# Substitutions in a minibinder against a Trm112 family protein

The target is a Trm112 family protein from a Nitrososphaerota archaeon.

Target sequence: MQEFCLDYLRCINCKATLELQIFERTDEVDEGLFHCLQCKRRYPIISSIPFLIKDLPSYFSIRTELGGHLMLESKNEQLRSFIKESLQKIERCKKILQS

Starting binder: GSLMEIKIGKYTVSLMERGAVIVESEDGDILMFSKNTSEKDVVEYIEALFYGDSNIKNMKRVIDTVLDFIEYLRNQ

Here is the predicted structure of the unmutated complex.
């Protein structure tokens, strides 16, 4: 993501401005996290793509089913932990609904 | 500012003047692509965005529109 793209983006939940935490960069931001300081939602940047998705756990689960390997595409440990935590959340939800 | 916006069913695809391609769902979810985004990534990320949507024709139109906008950006 080019840093100027931050001008186009707002929190999709509360419309507040986003703060950008950069983990990896080249000529653009390759890995990072957006932080909404108002509602505390976080949105990842993975492989230079920002994912402003309300239900990230479901989205990541679907990407994995379609052959995406988001954990293999992520270098930064904080980003990998964010993705892993999101995937673990969906697994807990599935268990609750099945029981 | 946007140079062009195309509404395809429940989705809006925008070409931004400064060099971004934005897909917004009716639920307000946003993906953003650049001239450096591969076709494989565009397809995979939009397929996941359309999960559960029965209108596969619209998904293909969104993918094709994003790829056309990326090609425009690459030629600038």
């Amino acid at each position: 993501m080019q840093e100027f793209c931050l001008d186009y983006l707002r929190c999709i939940n509360c419309k507040a401005t986003l703060e950008l935490q950069i983990f990896e960069r080249t000529d653009e931001v390759d890995e990072g996290l957006f932080h909404c300081l108002q509602c505390k939602r976080r949105y990842p940047i993975i492989s230079s793509i920002p994912f402003l998705i309300k239900d990230l756990p479901s989205y990541f689960s679907i990407r994995t089913e379609l052959g995406g390997h988001l954990m293999l595409e992520s270098k930064n440990e904080q980003l990998r932990s964010f993705i892993k935590e999101s995937l673990q959340k969906i697994e807990r939800c599935k268990k609750i609904l099945q029981s | 500012g946007s140079l062009m916006e195309i509404k395809i069913g429940k989705y809006t695809v925008s070409l931004m003047e400064r060099g971004a391609v934005i897909v917004e769902s009716e639920d307000g979810d946003i993906l953003m692509f650049s001239k450096n985004t591969s076709e494989k990534d565009v397809v995979e990320y939009i397929e996941a965005l359309f999960y559960g949507d029965s209108n596969i024709k619209n998904m293909k139109r969104v993918i094709d529109t994003v790829l056309d906008f990326i090609e425009y950006l690459r030629n600038q």

All structures and outcomes here were computed, and none was confirmed by experiment.

## Round 1: Met32 to His, Glu44 to Lys

Histidine went in place of Met32, a strand residue packed against target Cys5, Tyr8, Leu9 and Pro50, and lysine in place of helical Glu44, which paired with target Arg63. The variant came out far behind in the prediction. His32 hydrogen-bonded to Tyr8 but lost Leu9, and Lys44 lost the salt bridge. A polar ring may fit that greasy patch poorly.

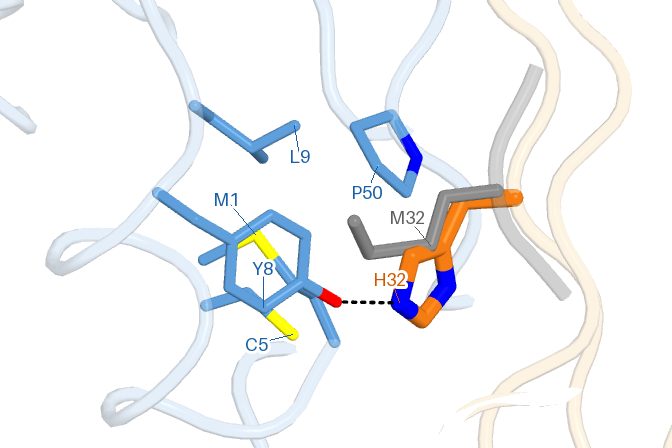
Histidine (orange) in place of Met32 (gray), with target Cys5, Tyr8, Leu9 and Pro50 (blue). Only one of the repeated predictions is pictured each time, with dashes for its possible hydrogen bonds; the discussion ignores those that don't recur across predictions.

## Round 2: Met16 to Val, Asp29 to Tyr

Valine replaced Met16, which touched target Tyr8, and tyrosine replaced Asp29, which touched target Ile53 and hydrogen-bonded to Lys54's backbone. This was predicted to be very damaging. Packing persisted at both positions, but binder residues 27 and 29 lost their hydrogen bonds to Lys54, possibly loosening that end of the strand.

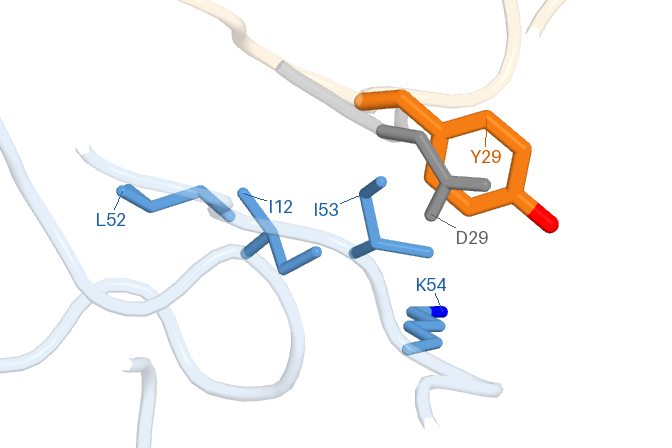
Tyrosine in place of Asp29, near target Ile53 and Lys54.

## Round 3: Glu17 to Asp, Glu44 to Lys

Aspartate went in place of loop residue Glu17, which grazed target Tyr8, and lysine in place of Glu44, the partner of target Arg63. The pair came out ahead and became the parent sequence. Asp17 hydrogen-bonded to Tyr8, while Lys44, despite lying against positively charged Arg63, formed a salt bridge with target Glu73. Either could have helped, and histidine now looked the likelier problem in round 1.

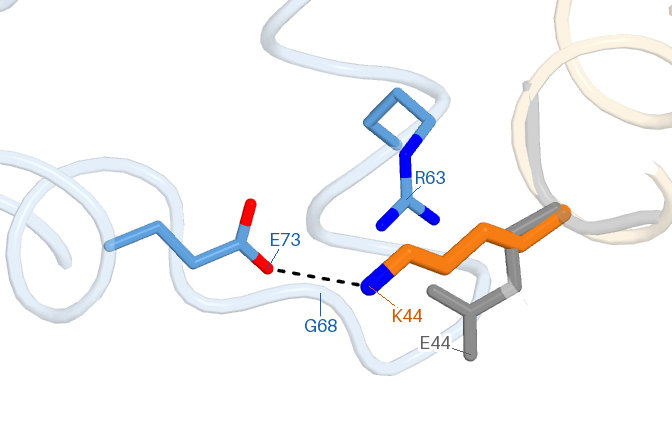
Lysine in place of Glu44, with target Arg63 and Glu73.

## Round 4: Arg18 to Lys, Asn36 to Lys

Lysines replaced two loop residues: Arg18, which contacted target Phe4, Asp7 and Tyr8, and Asn36, which hydrogen-bonded to target Glu28. By the model, binding became less likely. Lys36 gained salt bridges with target Asp27 and Glu28, but Lys18 kept only packing, and its lost polar contacts may have mattered more.

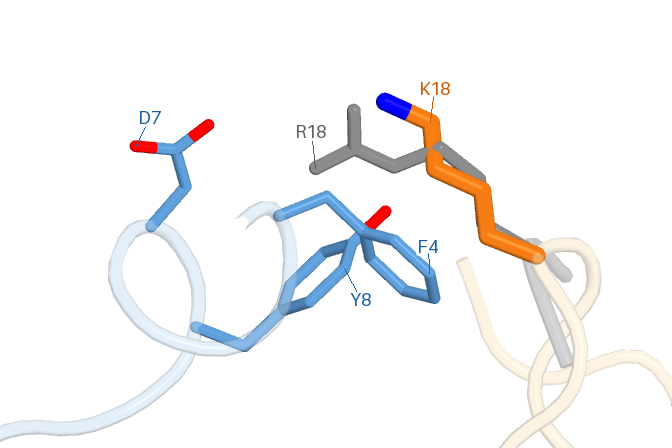
Lysine in place of Arg18, with target Phe4, Asp7 and Tyr8.

## Round 5: Tyr45 to Pro, Leu49 to Val

In the binder's helix, proline went in place of Tyr45, which contacted target Ile49, Phe51, Tyr59, Arg63 and Glu73, and valine in place of Leu49, which brushed target Ile53 and Tyr59. The prediction found this advantageous, making it the new parent sequence.

Pro45 touched only Phe51, Val49 settled against Tyr59, and Lys44 lost its salt bridge. However, binder Asp41 reached target Ile49, and binder Tyr51 reached target Glu65 and Leu66. Proline often disrupts helices, but here smaller side chains perhaps let the helix seat better.

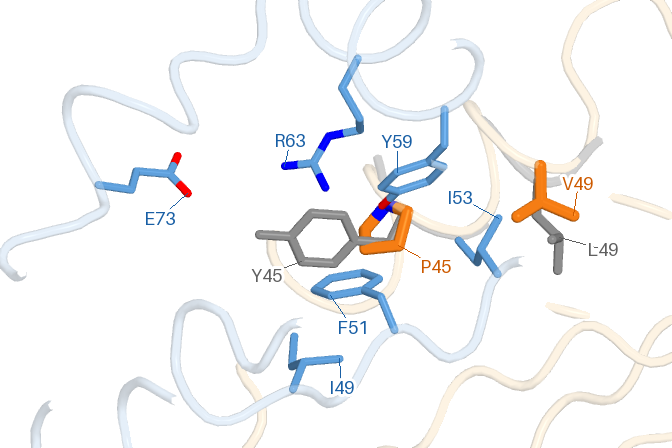
Proline and valine in place of Tyr45 and Leu49, near target Phe51, Tyr59 and Arg63.

## Round 6: Tyr11 to Phe, Met16 to Ile

Phenylalanine replaced Tyr11, which had no consistent target contact, and isoleucine replaced Met16, beside target Tyr8. Both were predicted to be tolerated, with no clear gain, so the parent sequence stayed. Phe11 remained uninvolved and Ile16 still packed against Tyr8, suggesting some freedom in hydrophobic shape there.

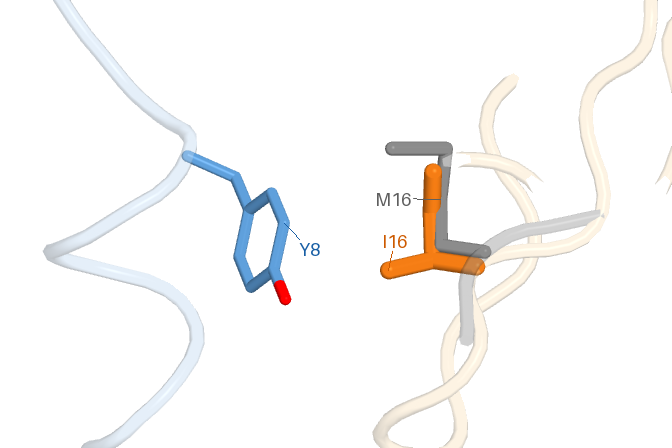
Isoleucine in place of Met16, beside target Tyr8.

## Round 7: Ile30 to Gly, Glu47 to Asp

Glycine went in place of Ile30, which packed against target Ile12 and shared a backbone hydrogen bond with Leu52, and aspartate in place of Glu47, which skimmed target Leu66. Predicted binding fell sharply. The backbone bond survived, but the Ile12 packing vanished, and glycine's flexibility may also have unsettled the strand. Asp47 remained peripheral.

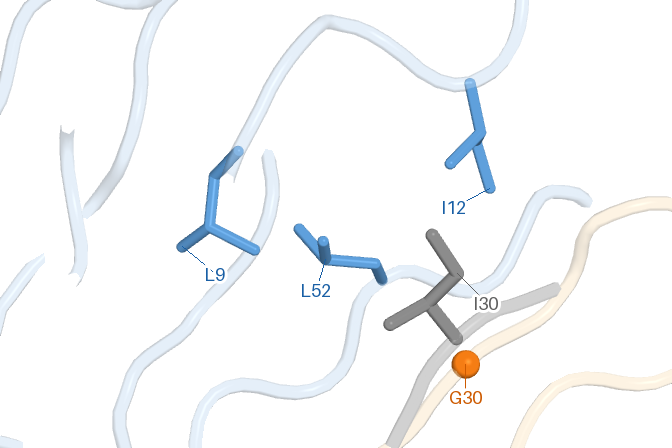
Glycine in place of Ile30, near target Ile12 and Leu52.

## Round 8: Arg18 to Lys, Pro45 to Tyr

Lysine replaced Arg18, beside target Phe4, Asp7 and Tyr8, and tyrosine replaced Pro45, which rested on target Phe51. The model placed this far behind. Lys18 kept arginine's contacts this time. Tyr45 added target Ile49, but binder Asp41 and Val49 lost their packing, as if the ring had displaced the helix.

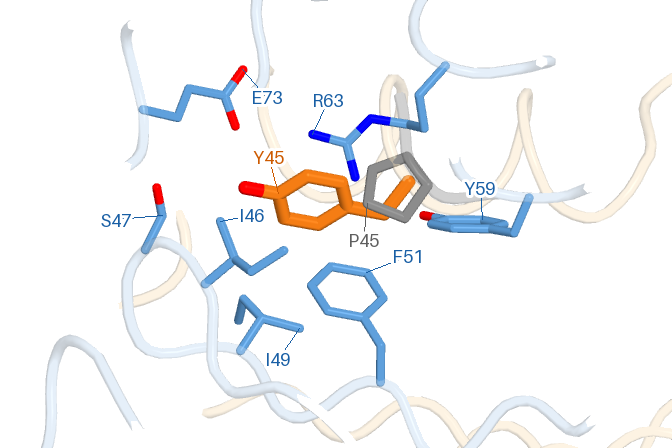
Tyrosine in place of Pro45, near target Ile49 and Phe51.

## Round 9: Ile30 to Glu, Ala48 to Ser

Glutamate went in place of Ile30, next to target Ile12 and Leu52, and serine in place of Ala48, which sat against target Tyr59 and Arg63. The variant was much less likely to bind, by the model. Unchanged contacts offered no explanation, though burying polar groups may have been costly.

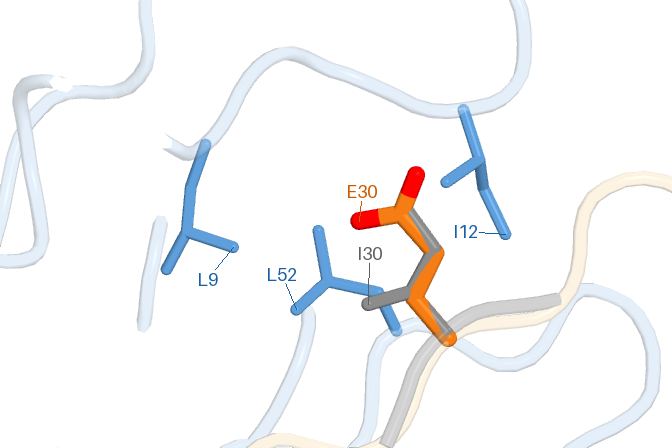
Glutamate in place of Ile30, near target Ile12 and Leu52.

## Round 10: Asp29 to Val, Leu31 to Ala

Valine replaced Asp29, which contacted target Ile53 and Lys54, and alanine replaced Leu31, which packed against target Phe51 and Ile53. This was predicted to be severely damaging. The model could not place the binder reliably, so new contacts were unknown. Removing both a hydrogen-bond acceptor and hydrophobic bulk plausibly undermined the strand.

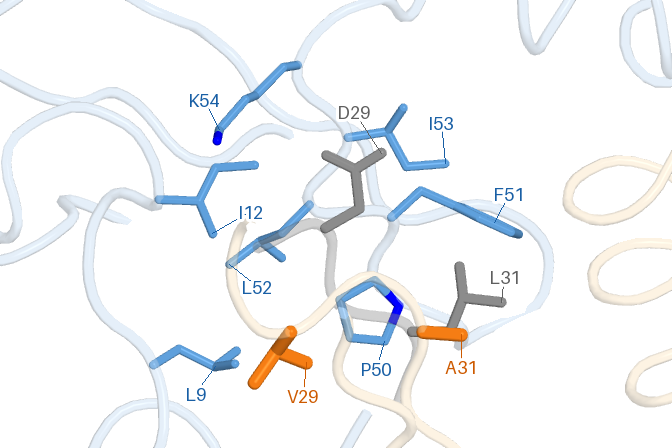
Valine and alanine in place of Asp29 and Leu31, overlaid on the parent's pose near target Phe51, Ile53 and Lys54.

## Round 11: Asp41 to His, Pro45 to Tyr

Histidine went in place of helical Asp41, which touched target Ile49 near the similarly charged Glu73, and tyrosine in place of Pro45, on target Phe51. The prediction put the pair far behind. His41 kept Ile49, and Tyr45 hydrogen-bonded to target Pro50's backbone, but binder Leu31 lost Phe51, perhaps through crowding.

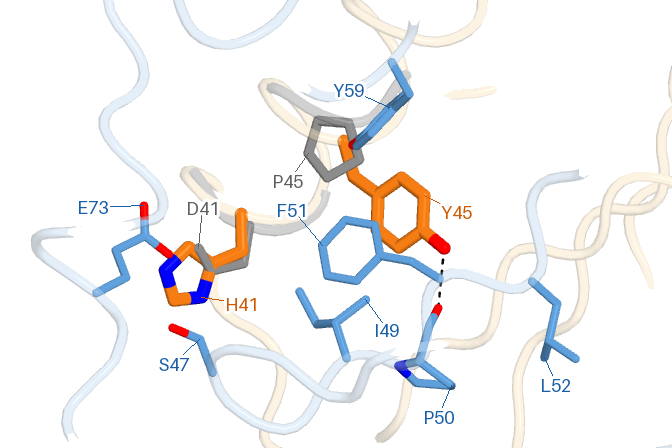
Tyrosine and histidine in place of Pro45 and Asp41, near target Ile49, Pro50 and Phe51.

## Round 12: Arg18 to Glu, Ala20 to Val

Glutamate replaced Arg18, the salt-bridge partner of target Asp7, and valine replaced Ala20, which sat against target Tyr8. The result was damaging in the prediction. Glu18 retained only target Phe4, Val20 made glancing contacts, and binder Met16 and Asp17 lost Tyr8. Charge repulsion or added bulk could have shifted the loop.

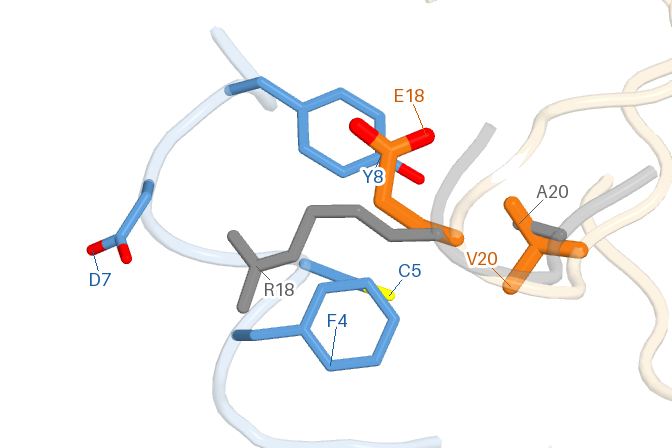
Glutamate and valine in place of Arg18 and Ala20, near target Phe4, Asp7 and Tyr8.

## Round 13: Asp17 to Glu, Pro45 to Tyr

Glutamate went in place of Asp17, which hydrogen-bonded to target Tyr8, and tyrosine in place of Pro45, against target Phe51. Modelled binding became far less likely. Glu17 lost the hydrogen bond, and although Tyr45 added target Ile49 and Arg63, binder Asp41 and Val49 again lost their packing. Tyrosine seemed a poor fit, though it was never tested alone.

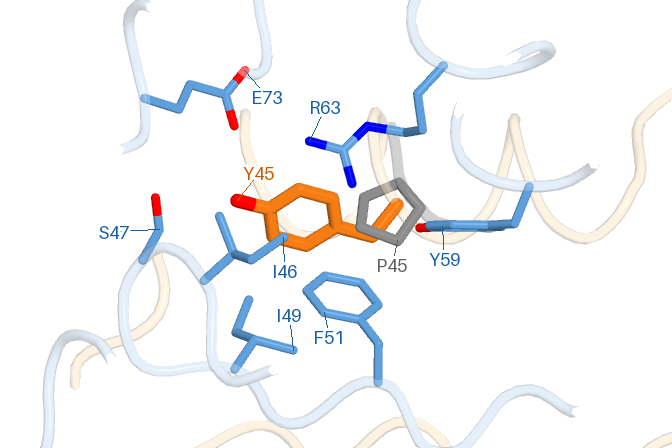
Tyrosine in place of Pro45, with target Ile49, Phe51 and Arg63.

## Round 14: Ala20 to Tyr, Leu31 to Tyr

Tyrosines replaced Ala20, against target Tyr8, and Leu31, against target Phe51 and Ile53. The model judged this strongly damaging. Tyr31 kept its partners, while Tyr20 reached target Gln2, Phe4 and Cys5 instead of Tyr8. Binder Met16 and Asp17 also lost Tyr8, and Arg18 traded its salt bridge for a Tyr8 hydrogen bond, suggesting that bulk had rearranged the patch.

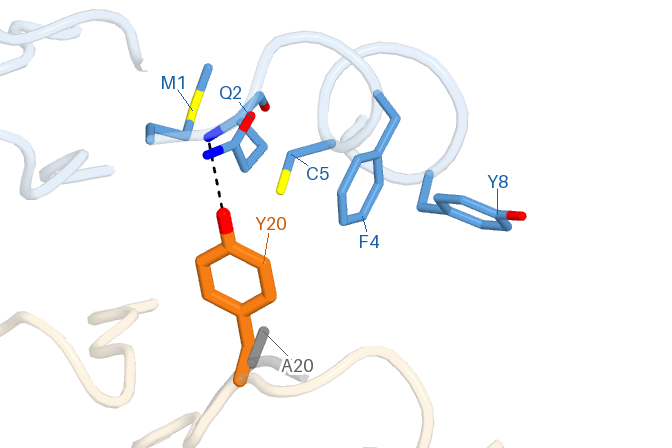
Tyrosine in place of Ala20, with target Gln2, Phe4, Cys5 and Tyr8.

## Round 15: Asp41 to Ile, Tyr51 to Leu

Isoleucine went in place of Asp41, on target Ile49, and leucine in place of loop residue Tyr51, which packed against target Ile62 and Leu66 and hydrogen-bonded to Glu65. These came out far behind in the prediction. Ile41 kept its packing, but Leu51 retained only Ile62, probably lacking tyrosine's reach and hydroxyl.

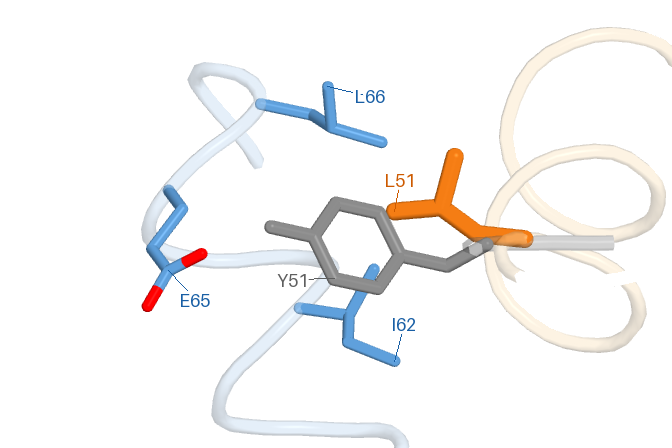
Leucine in place of Tyr51, with target Ile62, Glu65 and Leu66.

## Round 16: Arg18 to Ser, Leu31 to Gln

Serine replaced Arg18, beside target Phe4, Asp7 and Tyr8, and glutamine replaced Leu31, on target Phe51 and Ile53. Binding was predicted to be much less likely. Ser18 hydrogen-bonded to Tyr8 but could not form the Asp7 salt bridge, and polar Gln31 lost Ile53. Both losses may have contributed.

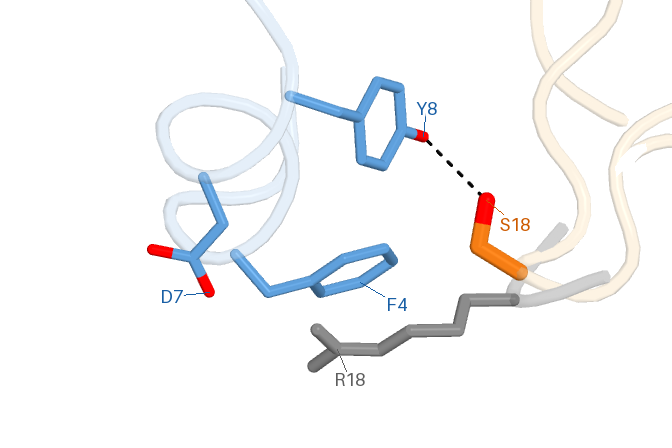
Serine in place of Arg18, with target Phe4, Asp7 and Tyr8.

## Round 17: Asp41 to Lys, Ala48 to Val

Lysine went in place of Asp41, near target Ile49 and Glu73, and valine in place of Ala48, against target Tyr59 and Arg63. The variant fell far behind in the prediction, and no trustworthy binding arrangement emerged. Lysine should have suited Glu73's charge, so crowding by valine was a plausible but untested explanation.

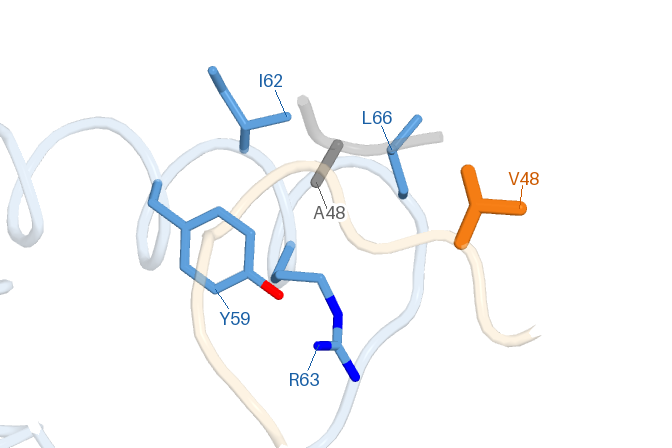
Valine in place of Ala48, overlaid on the parent's pose near target Tyr59 and Arg63.

## What this target wants from a binder

The best design came from round 5 and carried Asp17, Lys44, Pro45 and Val49. It was far ahead of the start, with a confidently predicted interface.

Final binder: GSLMEIKIGKYTVSLMDRGAVIVESEDGDILMFSKNTSEKDVVKPIEAVFYGDSNIKNMKRVIDTVLDFIEYLRNQ

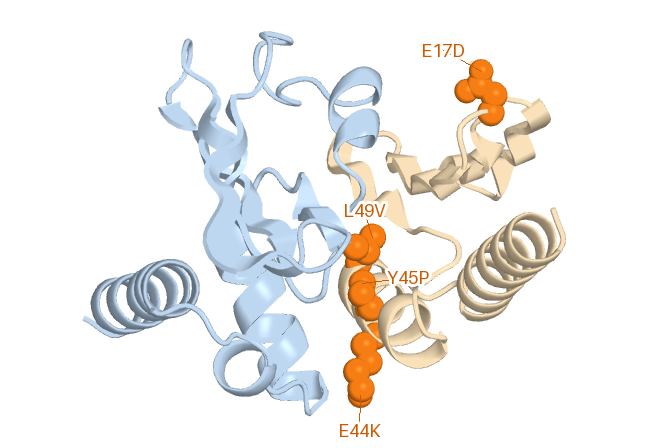
The final complex, with the target pale blue, the binder pale orange and substituted side chains as orange spheres.

Substitutions came in pairs, so individual preferences are inferences. The predictions favor a binder strand hydrogen-bonded to target Leu52's backbone, with Asp29 bonding to target Lys54 and hydrophobic Ile30, Leu31 and Met32 covering target Ile12, Phe51, Ile53 and the patch around Leu9.

Around target Tyr8, they favor methionine or isoleucine at binder position 16, a short hydrogen-bonding Asp17, a positive Arg18 facing target Asp7, and a small Ala20. Along the binder's helix, they favor compact Pro45, Ala48 and Val49 against target Phe51, Tyr59 and Arg63, followed by Tyr51 reaching target Ile62, Glu65 and Leu66. The case for Lys44 is weaker, since its salt bridge did not persist.

The predictions argue against making binder positions 30 to 32 polar, trimming 30 or 31, removing the positive charge at 18, and adding bulk at 20, 45 or 48. A side chain that gains contacts can still cost its neighbours theirs.